# Side-chain substitutions in an antibody Fv against a plasmid stabilization protein

The target was a bacterial plasmid stabilization system protein.

Target sequence: MAYRIKKRPQVIRDLIELATYIAENNLEASEQFLRAAEETFQQLAKLPMMGKICQFKNPLLTNIRQQAVKGFRRYLIFYRLSESEIEIVRVLHGSRDLEAILENDLTEDENELS

Starting Fv, numbered sequentially along each chain: VH: QVQLQESGPGLVKPSETLSLTCTVSGFSVRGNILHWVRQAPGKGLEWLGVIALKFLKFYNTPFTSRLTISVDTSKNQFSLKLSSVTAADTAVYYCARTKKDYFDHWGQGTLVTVSS VL: EIVLTQSPDFQSVTPKEKVTITCRASQSIGNKLHWYQQKPDQSPKLLIKHASTLESGIPSRFSGSGSGTDFTLTINSLEAEDAATYYCQQDYLIPLTFGQGTKLEIK

Folding the sequences together gives this model.
């Protein structure tokens, strides 16, 4: 049974940024990237364990998994699993400071109530 | 000056396709995150879907099989098609833009009535 | 889907009174909640973003508070022009959702 996919709205902005960068050199590749990202989201819903567990030092980042976008090995989908659900947290290029970015996002979630 | 303006037929017959166009000025559809939202008479606001970069689309779950949102960059427009309409689709339809996380600009809205 | 429940649905108020409208989320959404005002036959207008940040050009009698699941919009001295329907909206998860609305009328 497939997991339900939930996405943070930041994922829209991530995909726009990445697709815009790719389109600077190859518009067709940009379109292919967006299709591949959606295909990969749906594959994760069917096989939620296929992404590897990230080895981050921050304990708030335990249970974060990563999966490359199909055909775009440097572009990584970061997601969390919960009861029959997948939360897509970010889509990032692998050259960025991934732990710092995710740490800021998820620390803000835990501390917003203050 | 940022503006969005909905246009299209105000009356649509049941089972047919509702088709609306949003014409924008003061910004490009190409570089922005664009939404359709509707409001049935006397009811609240309902998010229908979003489009960005021509191809990046997300639709609200009840509309996945009936809704198409598309962009025409040459006319600086984006559009909505909702197939197989019923009286439940009677609403004021708004096009809108998000800046970051919230809707900062809305069209004036256009009433679409689904009636025989 | 994140459900936003507003209270009250309707309130008839006297000018210069303090008005409080609440929005409750079905799960924690941090500060990812925004408030809109909609006057009759008009499109919605942004009032408050990120739970408590007043949008530019909005009178200071409007304020917002809360985080997590419980949020409040306050109008500290109601004016006649504030008669409208008020909506909360979350952007923590797609699909984006709105509260059912709170209609304020002037006595």
């Amino acid at each position: 049974m497939a997991y339900r996919i939930k996405k943070r709205p930041q994922v829209i902005r991530d995909l726009i940024e990445l697709a815009t960068y790719i389109a600077e050199n190859n518009l067709e590749a940009s379109e292919q990237f967006l299709r591949a990202a959606e295909e990969t989201f749906q594959q994760l819903a069917k096989l939620p364990m296929m992404g590897k567990i990230c080895q981050f030092k921050n304990p708030l980042l335990t249970n974060i998994r990563q999966q490359a976008v199909k055909g775009f090995r440097r572009y990584l989908i970061f997601y969390r699993l919960s009861e029959s659900e997948i939360e897509i947290v970010r889509v990032l290029h692998g050259s960025r400071d991934l732990e710092a970015i995710l740490e800021n996002d998820l620390t803000e979630d835990e501390n917003e109530l203050s | 000056q940022v503006q969005l303006q909905e246009s299209g037929p105000g009356l649509v017959k049941p089972s047919e396709t509702l088709s609306l166009t949003c014409t924008v000025s003061g910004f490009s559809v190409r570089g922005n995150i664009l939404h359709w939202v509707r409001q049935a008479p006397g009811k609240g606001l309902e998010w229908l879907g979003v489009i960005a970069l021509k191809f990046l689309k997300f639709y609200n779950t009840p509309f996945t099989s009936r809704l198409t949102i598309s962009v025409d960059t040459s006319k600086n427009q984006f559009s909505l098609k909702l197939s197989s309409v019923t009286a439940a689709d009677t609403a004021v339809y708004y096009c809108a833009r998000t800046k970051k996380d919230y809707f900062d600009h809305w069209g004036q809205g256009t009433l679409v009535t689904v009636s025989s | 889907e994140i459900v936003l429940t507003q209270s009250p649905d309707f309130q008839s108020v006297t000018p210069k009174e303090k008005v409080t409208i609440t929005c409750r989320a079905s799960q924690s959404i941090g500060n990812k909640l925004h408030w809109y005002q909609q006057k009759p036959d008009q499109s919605p207008k942004l009032l408050i973003k990120h739970a408590s940040t007043l949008e530019s050009g909005i009178p200071s009698r409007f304020s917002g508070s809360g985080s997590g699941t419980d949020f409040t919009l306050t109008i500290n001295s109601l004016e006649a022009e504030d008669a409208a329907t008020y909506y909360c909206q979350q952007d923590y998860l797609i699909p984006l959702t709105f509260g059912q609305g709170t209609k304020l009328e002037i006595k």

All structures and binding effects described here were predicted by computation, and none was measured.

## The heavy-chain CDR-H2 loop

The first design carried heavy-chain F58->Y, at a phenylalanine that lay against target K7 and I12. Its predicted grip was far tighter than before, and it became the template, the basis for further substitutions. Tyrosine kept both contacts, while heavy-chain L56 lost touch with target I12. The added hydroxyl may have suited a polar neighbour such as target E38, although this model showed no steady hydrogen bond.

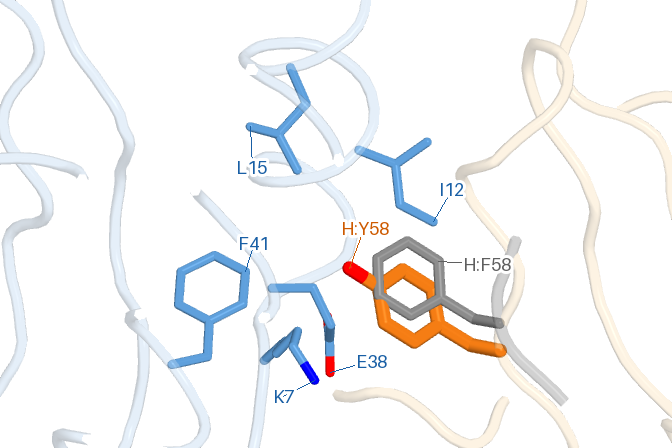
Heavy-chain F58->Y, with the old side chain in gray, the new one in orange, and target K7, I12 and E38 among the residues in blue. Only one of the repeated predictions is pictured each time, with dashes for its possible hydrogen bonds; the description keeps to bonds found in a majority of the models.

Heavy-chain L56->A shortened a leucine that touched target L15 and L34. Scoring suggested much poorer binding than the template's, so leucine stayed. Alanine reached only L34, and the Fv adopted a different pose. The leucine's bulk probably helped seat the loop on this hydrophobic patch.

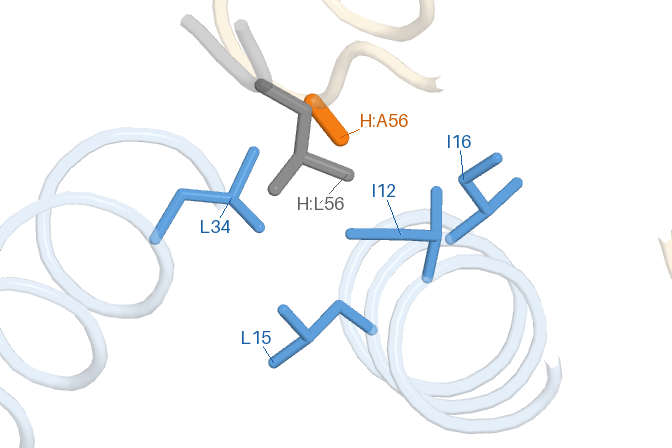
Heavy-chain L56->A beside target I12, L15, I16 and L34.

Heavy-chain L53->W enlarged a residue resting on target I16 and L34. The design was predicted to bind about as tightly as the template and was not kept. Tryptophan touched target A19, T20, A23 and L34 but left I16, and heavy-chain K100 lost its backbone hydrogen bond to target R13. Gains and losses may have cancelled.

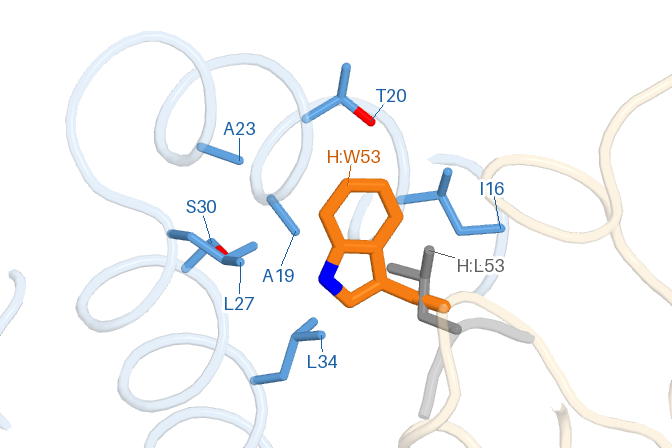
Heavy-chain L53->W among target I16, A19, T20, A23 and L34.

## Around target I12 and I16

Light-chain I94->L altered a CDR-L3 residue that touched target P9 and I12 and made a backbone-to-backbone hydrogen bond with K7. In the model it performed on par with the template, which was retained. Leucine preserved those interactions, as expected for a similar side chain on the same backbone. Nearby, heavy-chain L56 traded target L34 for I12, and light-chain L93 reached target E87.

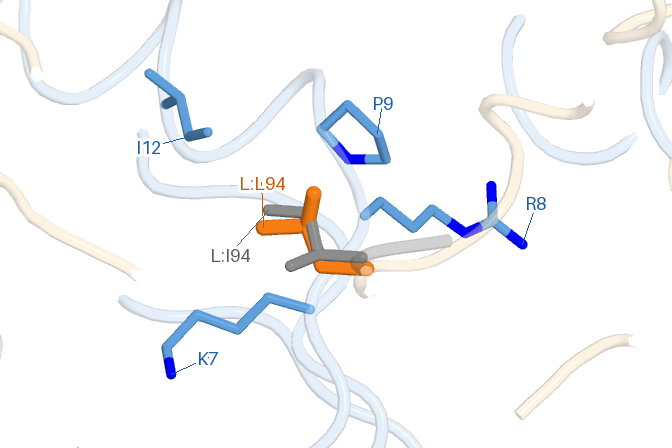
Light-chain I94->L beside target K7, R8, P9 and I12.

Heavy-chain L53->I moved the branch point of the CDR-H2 leucine lying on target I16 and L34. The computed grip was no tighter or looser, and the template stood. Isoleucine kept only L34. Heavy-chain L56 and light-chain L93 shifted as in the previous design, and light-chain K32 gained a salt bridge to target E108. Position 53 appeared to tolerate different hydrophobic shapes.

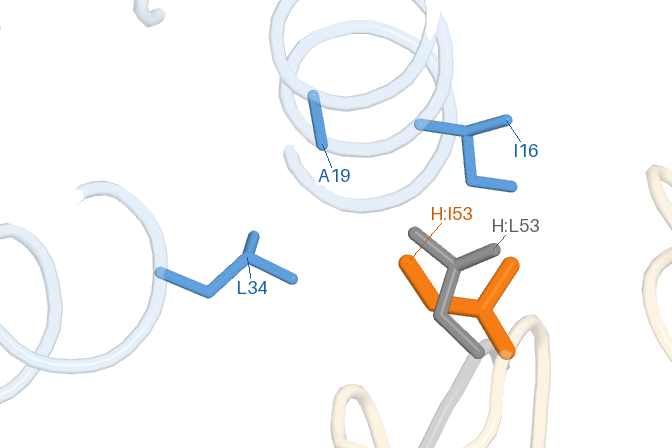
Heavy-chain L53->I beside target I16, A19 and L34.

## Charges in CDR-L1, CDR-H2 and CDR-H3

Light-chain S28->D placed an acid at a CDR-L1 position with no lasting target contact. Scoring suggested essentially unchanged binding, so serine remained. Aspartate found no partner either, which probably explained the indifference.

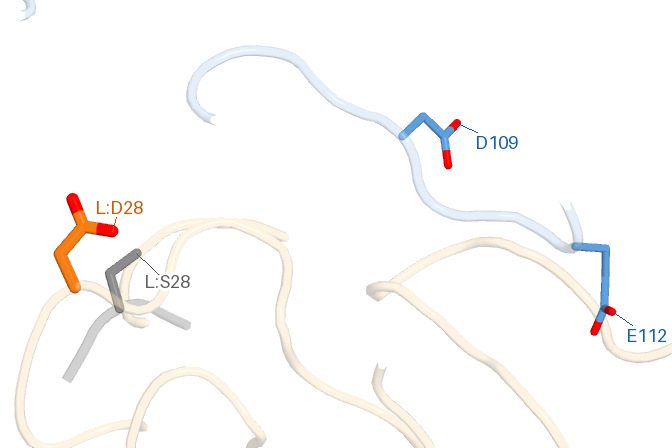
Light-chain S28->D with target D109 and E112.

Heavy-chain F55->D + Y58->K put charges in place of CDR-H2 rings, the first touching target E31 and the second K7 and I12. The design was expected to bind far less tightly than the template and was dropped. The Fv could not be placed reliably on the target, so no new contacts could be read, and this design alone could not divide the blame.

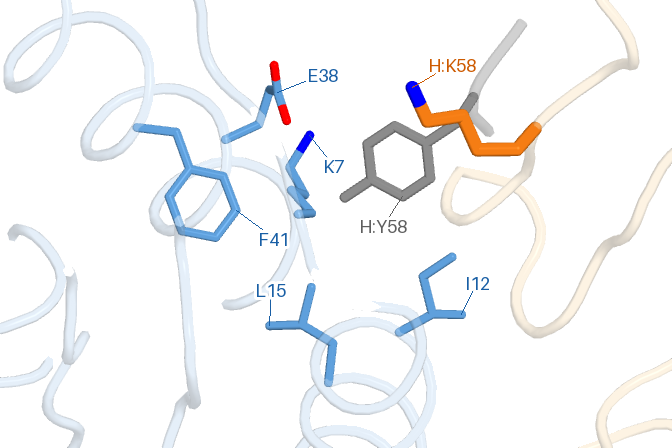
Heavy-chain Y58->K with target K7, I12, L15, E38 and F41.

Heavy-chain D101->E lengthened the CDR-H3 acid that formed a salt bridge with target R13. Its predicted performance matched the template's, and aspartate stayed. Glutamate made the same bridge, suggesting that charge mattered more than reach.

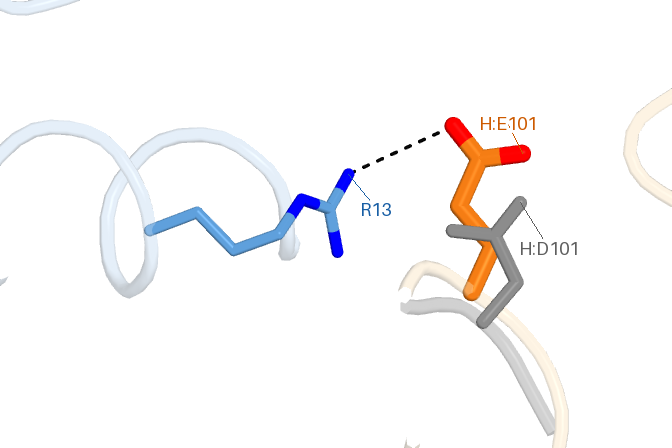
Heavy-chain D101->E facing target R13.

## The light-chain CDR-L3 and CDR-L1 loops

Light-chain D91->R reversed the charge of a CDR-L3 residue that only grazed target P9. The modelled grip was far looser, and the template was kept. Arginine still just brushed P9, while heavy-chain K100 lost its backbone hydrogen bond to target R13. That bond had also vanished with heavy-chain L53->W at no net cost, so the contacts did not explain the drop.

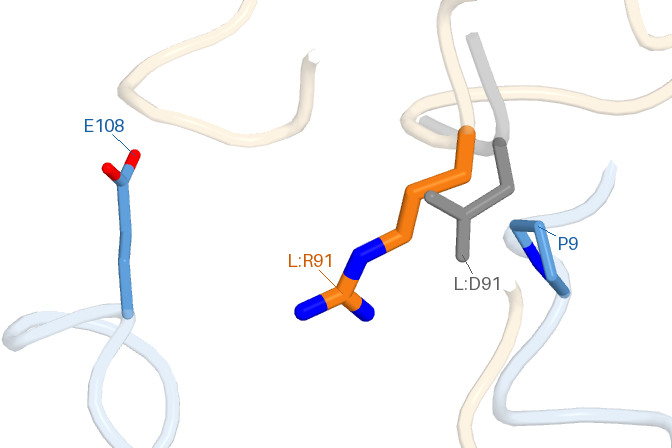
Light-chain D91->R with target P9 and E108.

Light-chain L93->Q put a polar amide in place of a CDR-L3 leucine leaning on target K6. Scoring pointed to poorer binding, and glutamine was not adopted. It still touched K6, so the contacts gave no clear reason. A nonpolar side chain may have better suited the lysine's hydrocarbon stem.

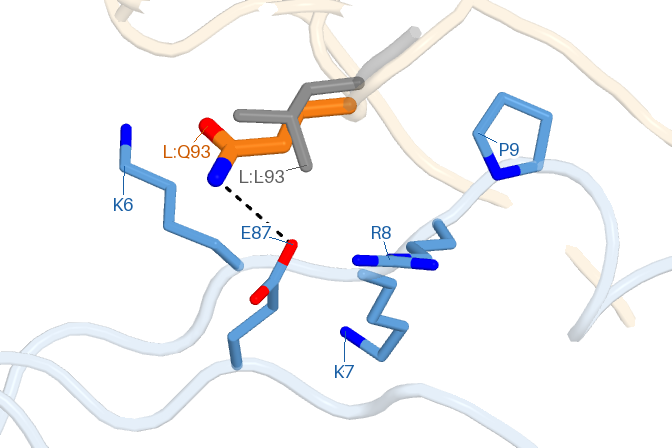
Light-chain L93->Q near target K6, R8 and E87.

Light-chain N31->S + L93->F changed the same leucine on target K6, along with a CDR-L1 asparagine that had no stable contact in the template. The design was predicted to bind more tightly and became the template. Serine hydrogen-bonded to target E112, while phenylalanine spread across target K6, R8 and E87. Either the new bond or the broader packing could have helped, since neither substitution was tried alone.

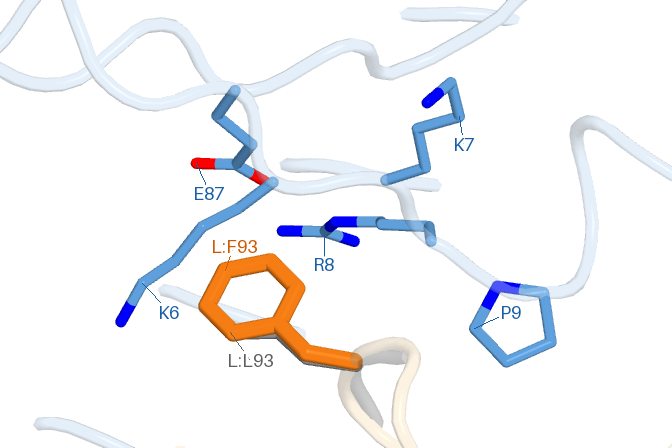
Light-chain L93->F near target K6, R8 and E87.

## Along the target from K6 to I16

Heavy-chain A52->I + Y58->F enlarged a CDR-H2 alanine lying on target I16 and removed the tyrosine's hydroxyl. In this template, the tyrosine touched target K7 and I12 and hydrogen-bonded to E38. The design performed far worse in the prediction and was set aside. No dependable binding pose emerged. Crowding near I16 and loss of the bond to E38 were both plausible causes.

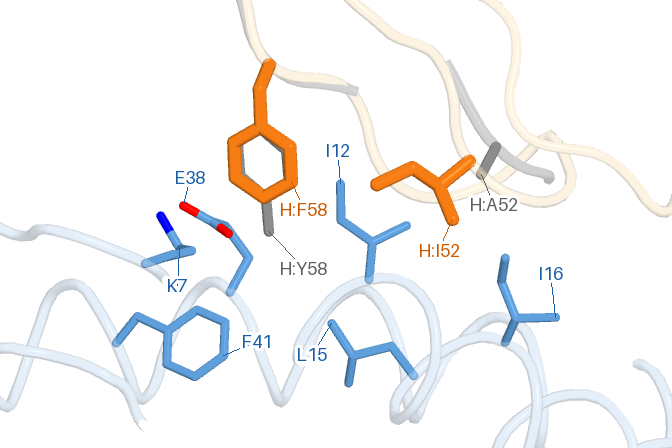
Heavy-chain A52->I + Y58->F laid onto the template's pose, near target K7, I12, I16 and E38.

Light-chain D91->E + F93->V lengthened the acid skimming target P9 and replaced the ring covering K6, R8 and E87. The predicted grip was looser, so the template held. Glutamate still scarcely met P9, valine reached only K6, and heavy-chain K100 no longer rested on target R13. The smaller footprint at position 93 offered a likely reason, though the longer acid may have contributed.

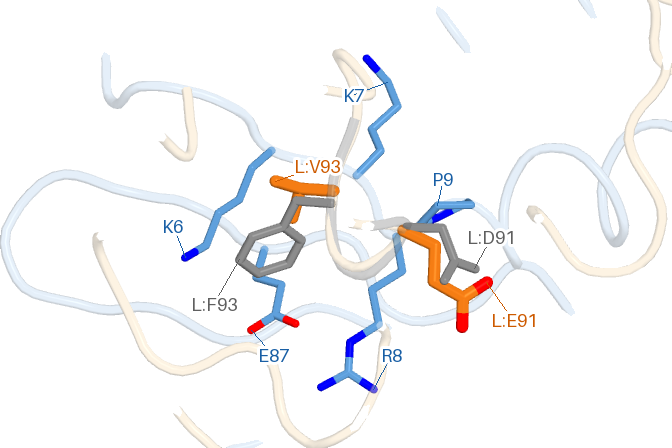
Light-chain D91->E + F93->V with target K6, R8, P9 and E87.

Heavy-chain D101->R reversed the charge paired with target R13. Scoring suggested far poorer binding, and the acid was retained. Arginine sat close to R13, probably turning attraction into repulsion. Light-chain S31 also lost its hydrogen bond to target E112, and light-chain Y92 its packing against target R8.

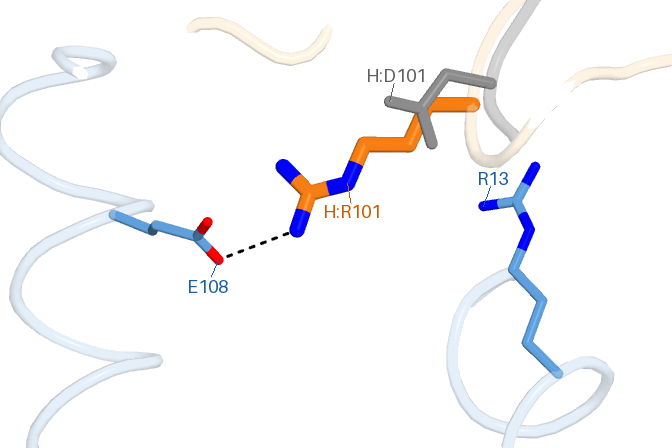
Heavy-chain D101->R with target R13 and E108.

## Aromatic positions in CDR-H2 and CDR-L3

Heavy-chain Y58->S + light-chain Y92->A trimmed two tyrosines. The first touched target K7 and I12 and bonded to E38, while the second both lay against and hydrogen-bonded to target R8. The design was expected to bind far less tightly and was not carried forward. Its position on the target was too uncertain to interpret. Losing ring surface and hydrogen bonds probably mattered, but the two effects could not be separated.

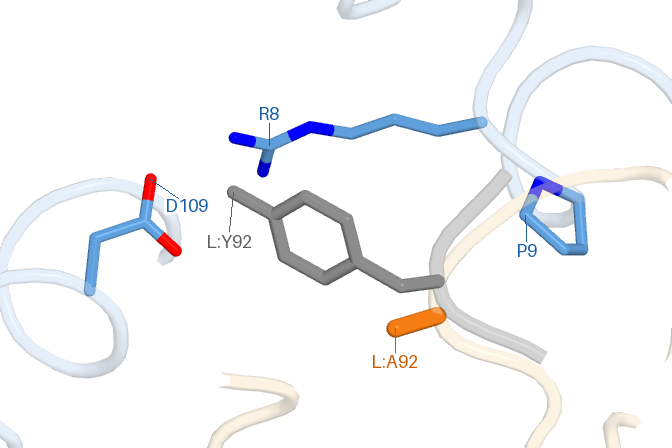
Light-chain Y92->A with target R8, P9 and D109.

Heavy-chain F55->D, now on its own, replaced the ring resting on target E31. In the prediction it performed better than the template and took its place. Aspartate touched target L34 and formed a salt bridge with R35, the likely source of the gain. Heavy-chain D101 gained contact with target P9, while heavy-chain K100 lost its packing and backbone hydrogen bond with target R13. In hindsight, Y58->K was probably the costly half of the earlier heavy-chain pair, although the template had since changed.

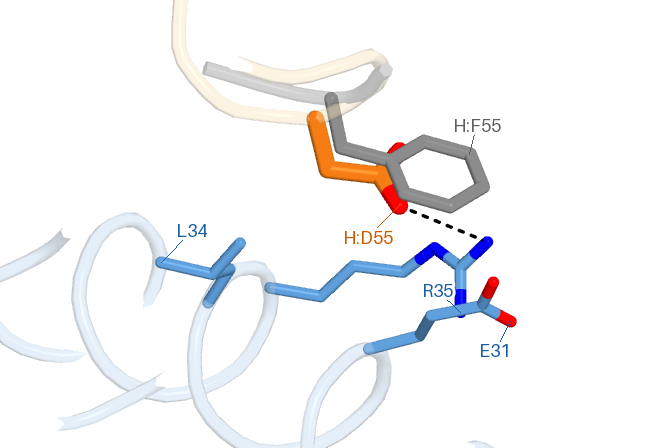
Heavy-chain F55->D beside target E31, L34 and R35.

## The whole interface

The best design combined heavy-chain F55->D + F58->Y with light-chain N31->S + L93->F. It was predicted to bind far better than the starting Fv, and its interface was modelled with confidence.

Final sequence: VH: QVQLQESGPGLVKPSETLSLTCTVSGFSVRGNILHWVRQAPGKGLEWLGVIALKDLKYYNTPFTSRLTISVDTSKNQFSLKLSSVTAADTAVYYCARTKKDYFDHWGQGTLVTVSS VL: EIVLTQSPDFQSVTPKEKVTITCRASQSIGSKLHWYQQKPDQSPKLLIKHASTLESGIPSRFSGSGSGTDFTLTINSLEAEDAATYYCQQDYFIPLTFGQGTKLEIK

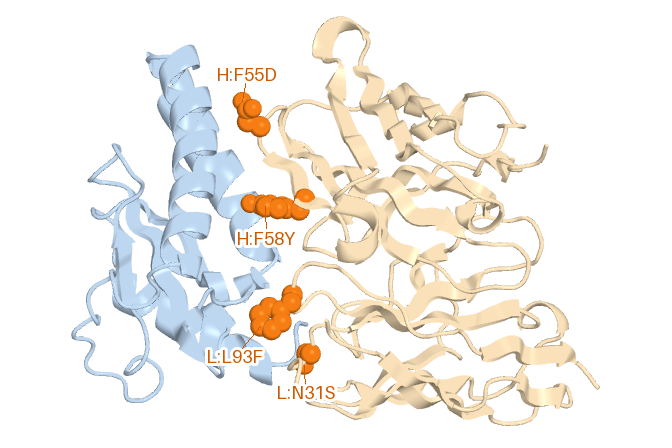
The final complex, with the target in pale blue, the Fv in pale orange and side chains that differ from the start as orange spheres.

The predictions favored hydrophobic cover for target I12, L15 and I16, supplied by heavy-chain I33, A52, L53 and L56 and by light-chain I94, whose backbone also bonded to target K7. Heavy-chain position 58 did best with tyrosine, which joined ring packing to a hydrogen bond with target E38. Acids were favored at heavy-chain 55 and 101, opposite target R35 and R13. Light-chain Y92 and F93 laid aromatic rings around target R8, though neither ring's contribution was isolated. The value of light-chain S31 remained uncertain, since light-chain S52 held target E112 in the final model.

Heavy-chain 53 and light-chain 94 tolerated the hydrophobic alternatives tried. The predictions argued against arginine at heavy-chain 101 or light-chain 91, alanine at heavy-chain 56, and glutamine at light-chain 93. They also disfavored every paired substitution that removed heavy-chain Y58 or light-chain F93.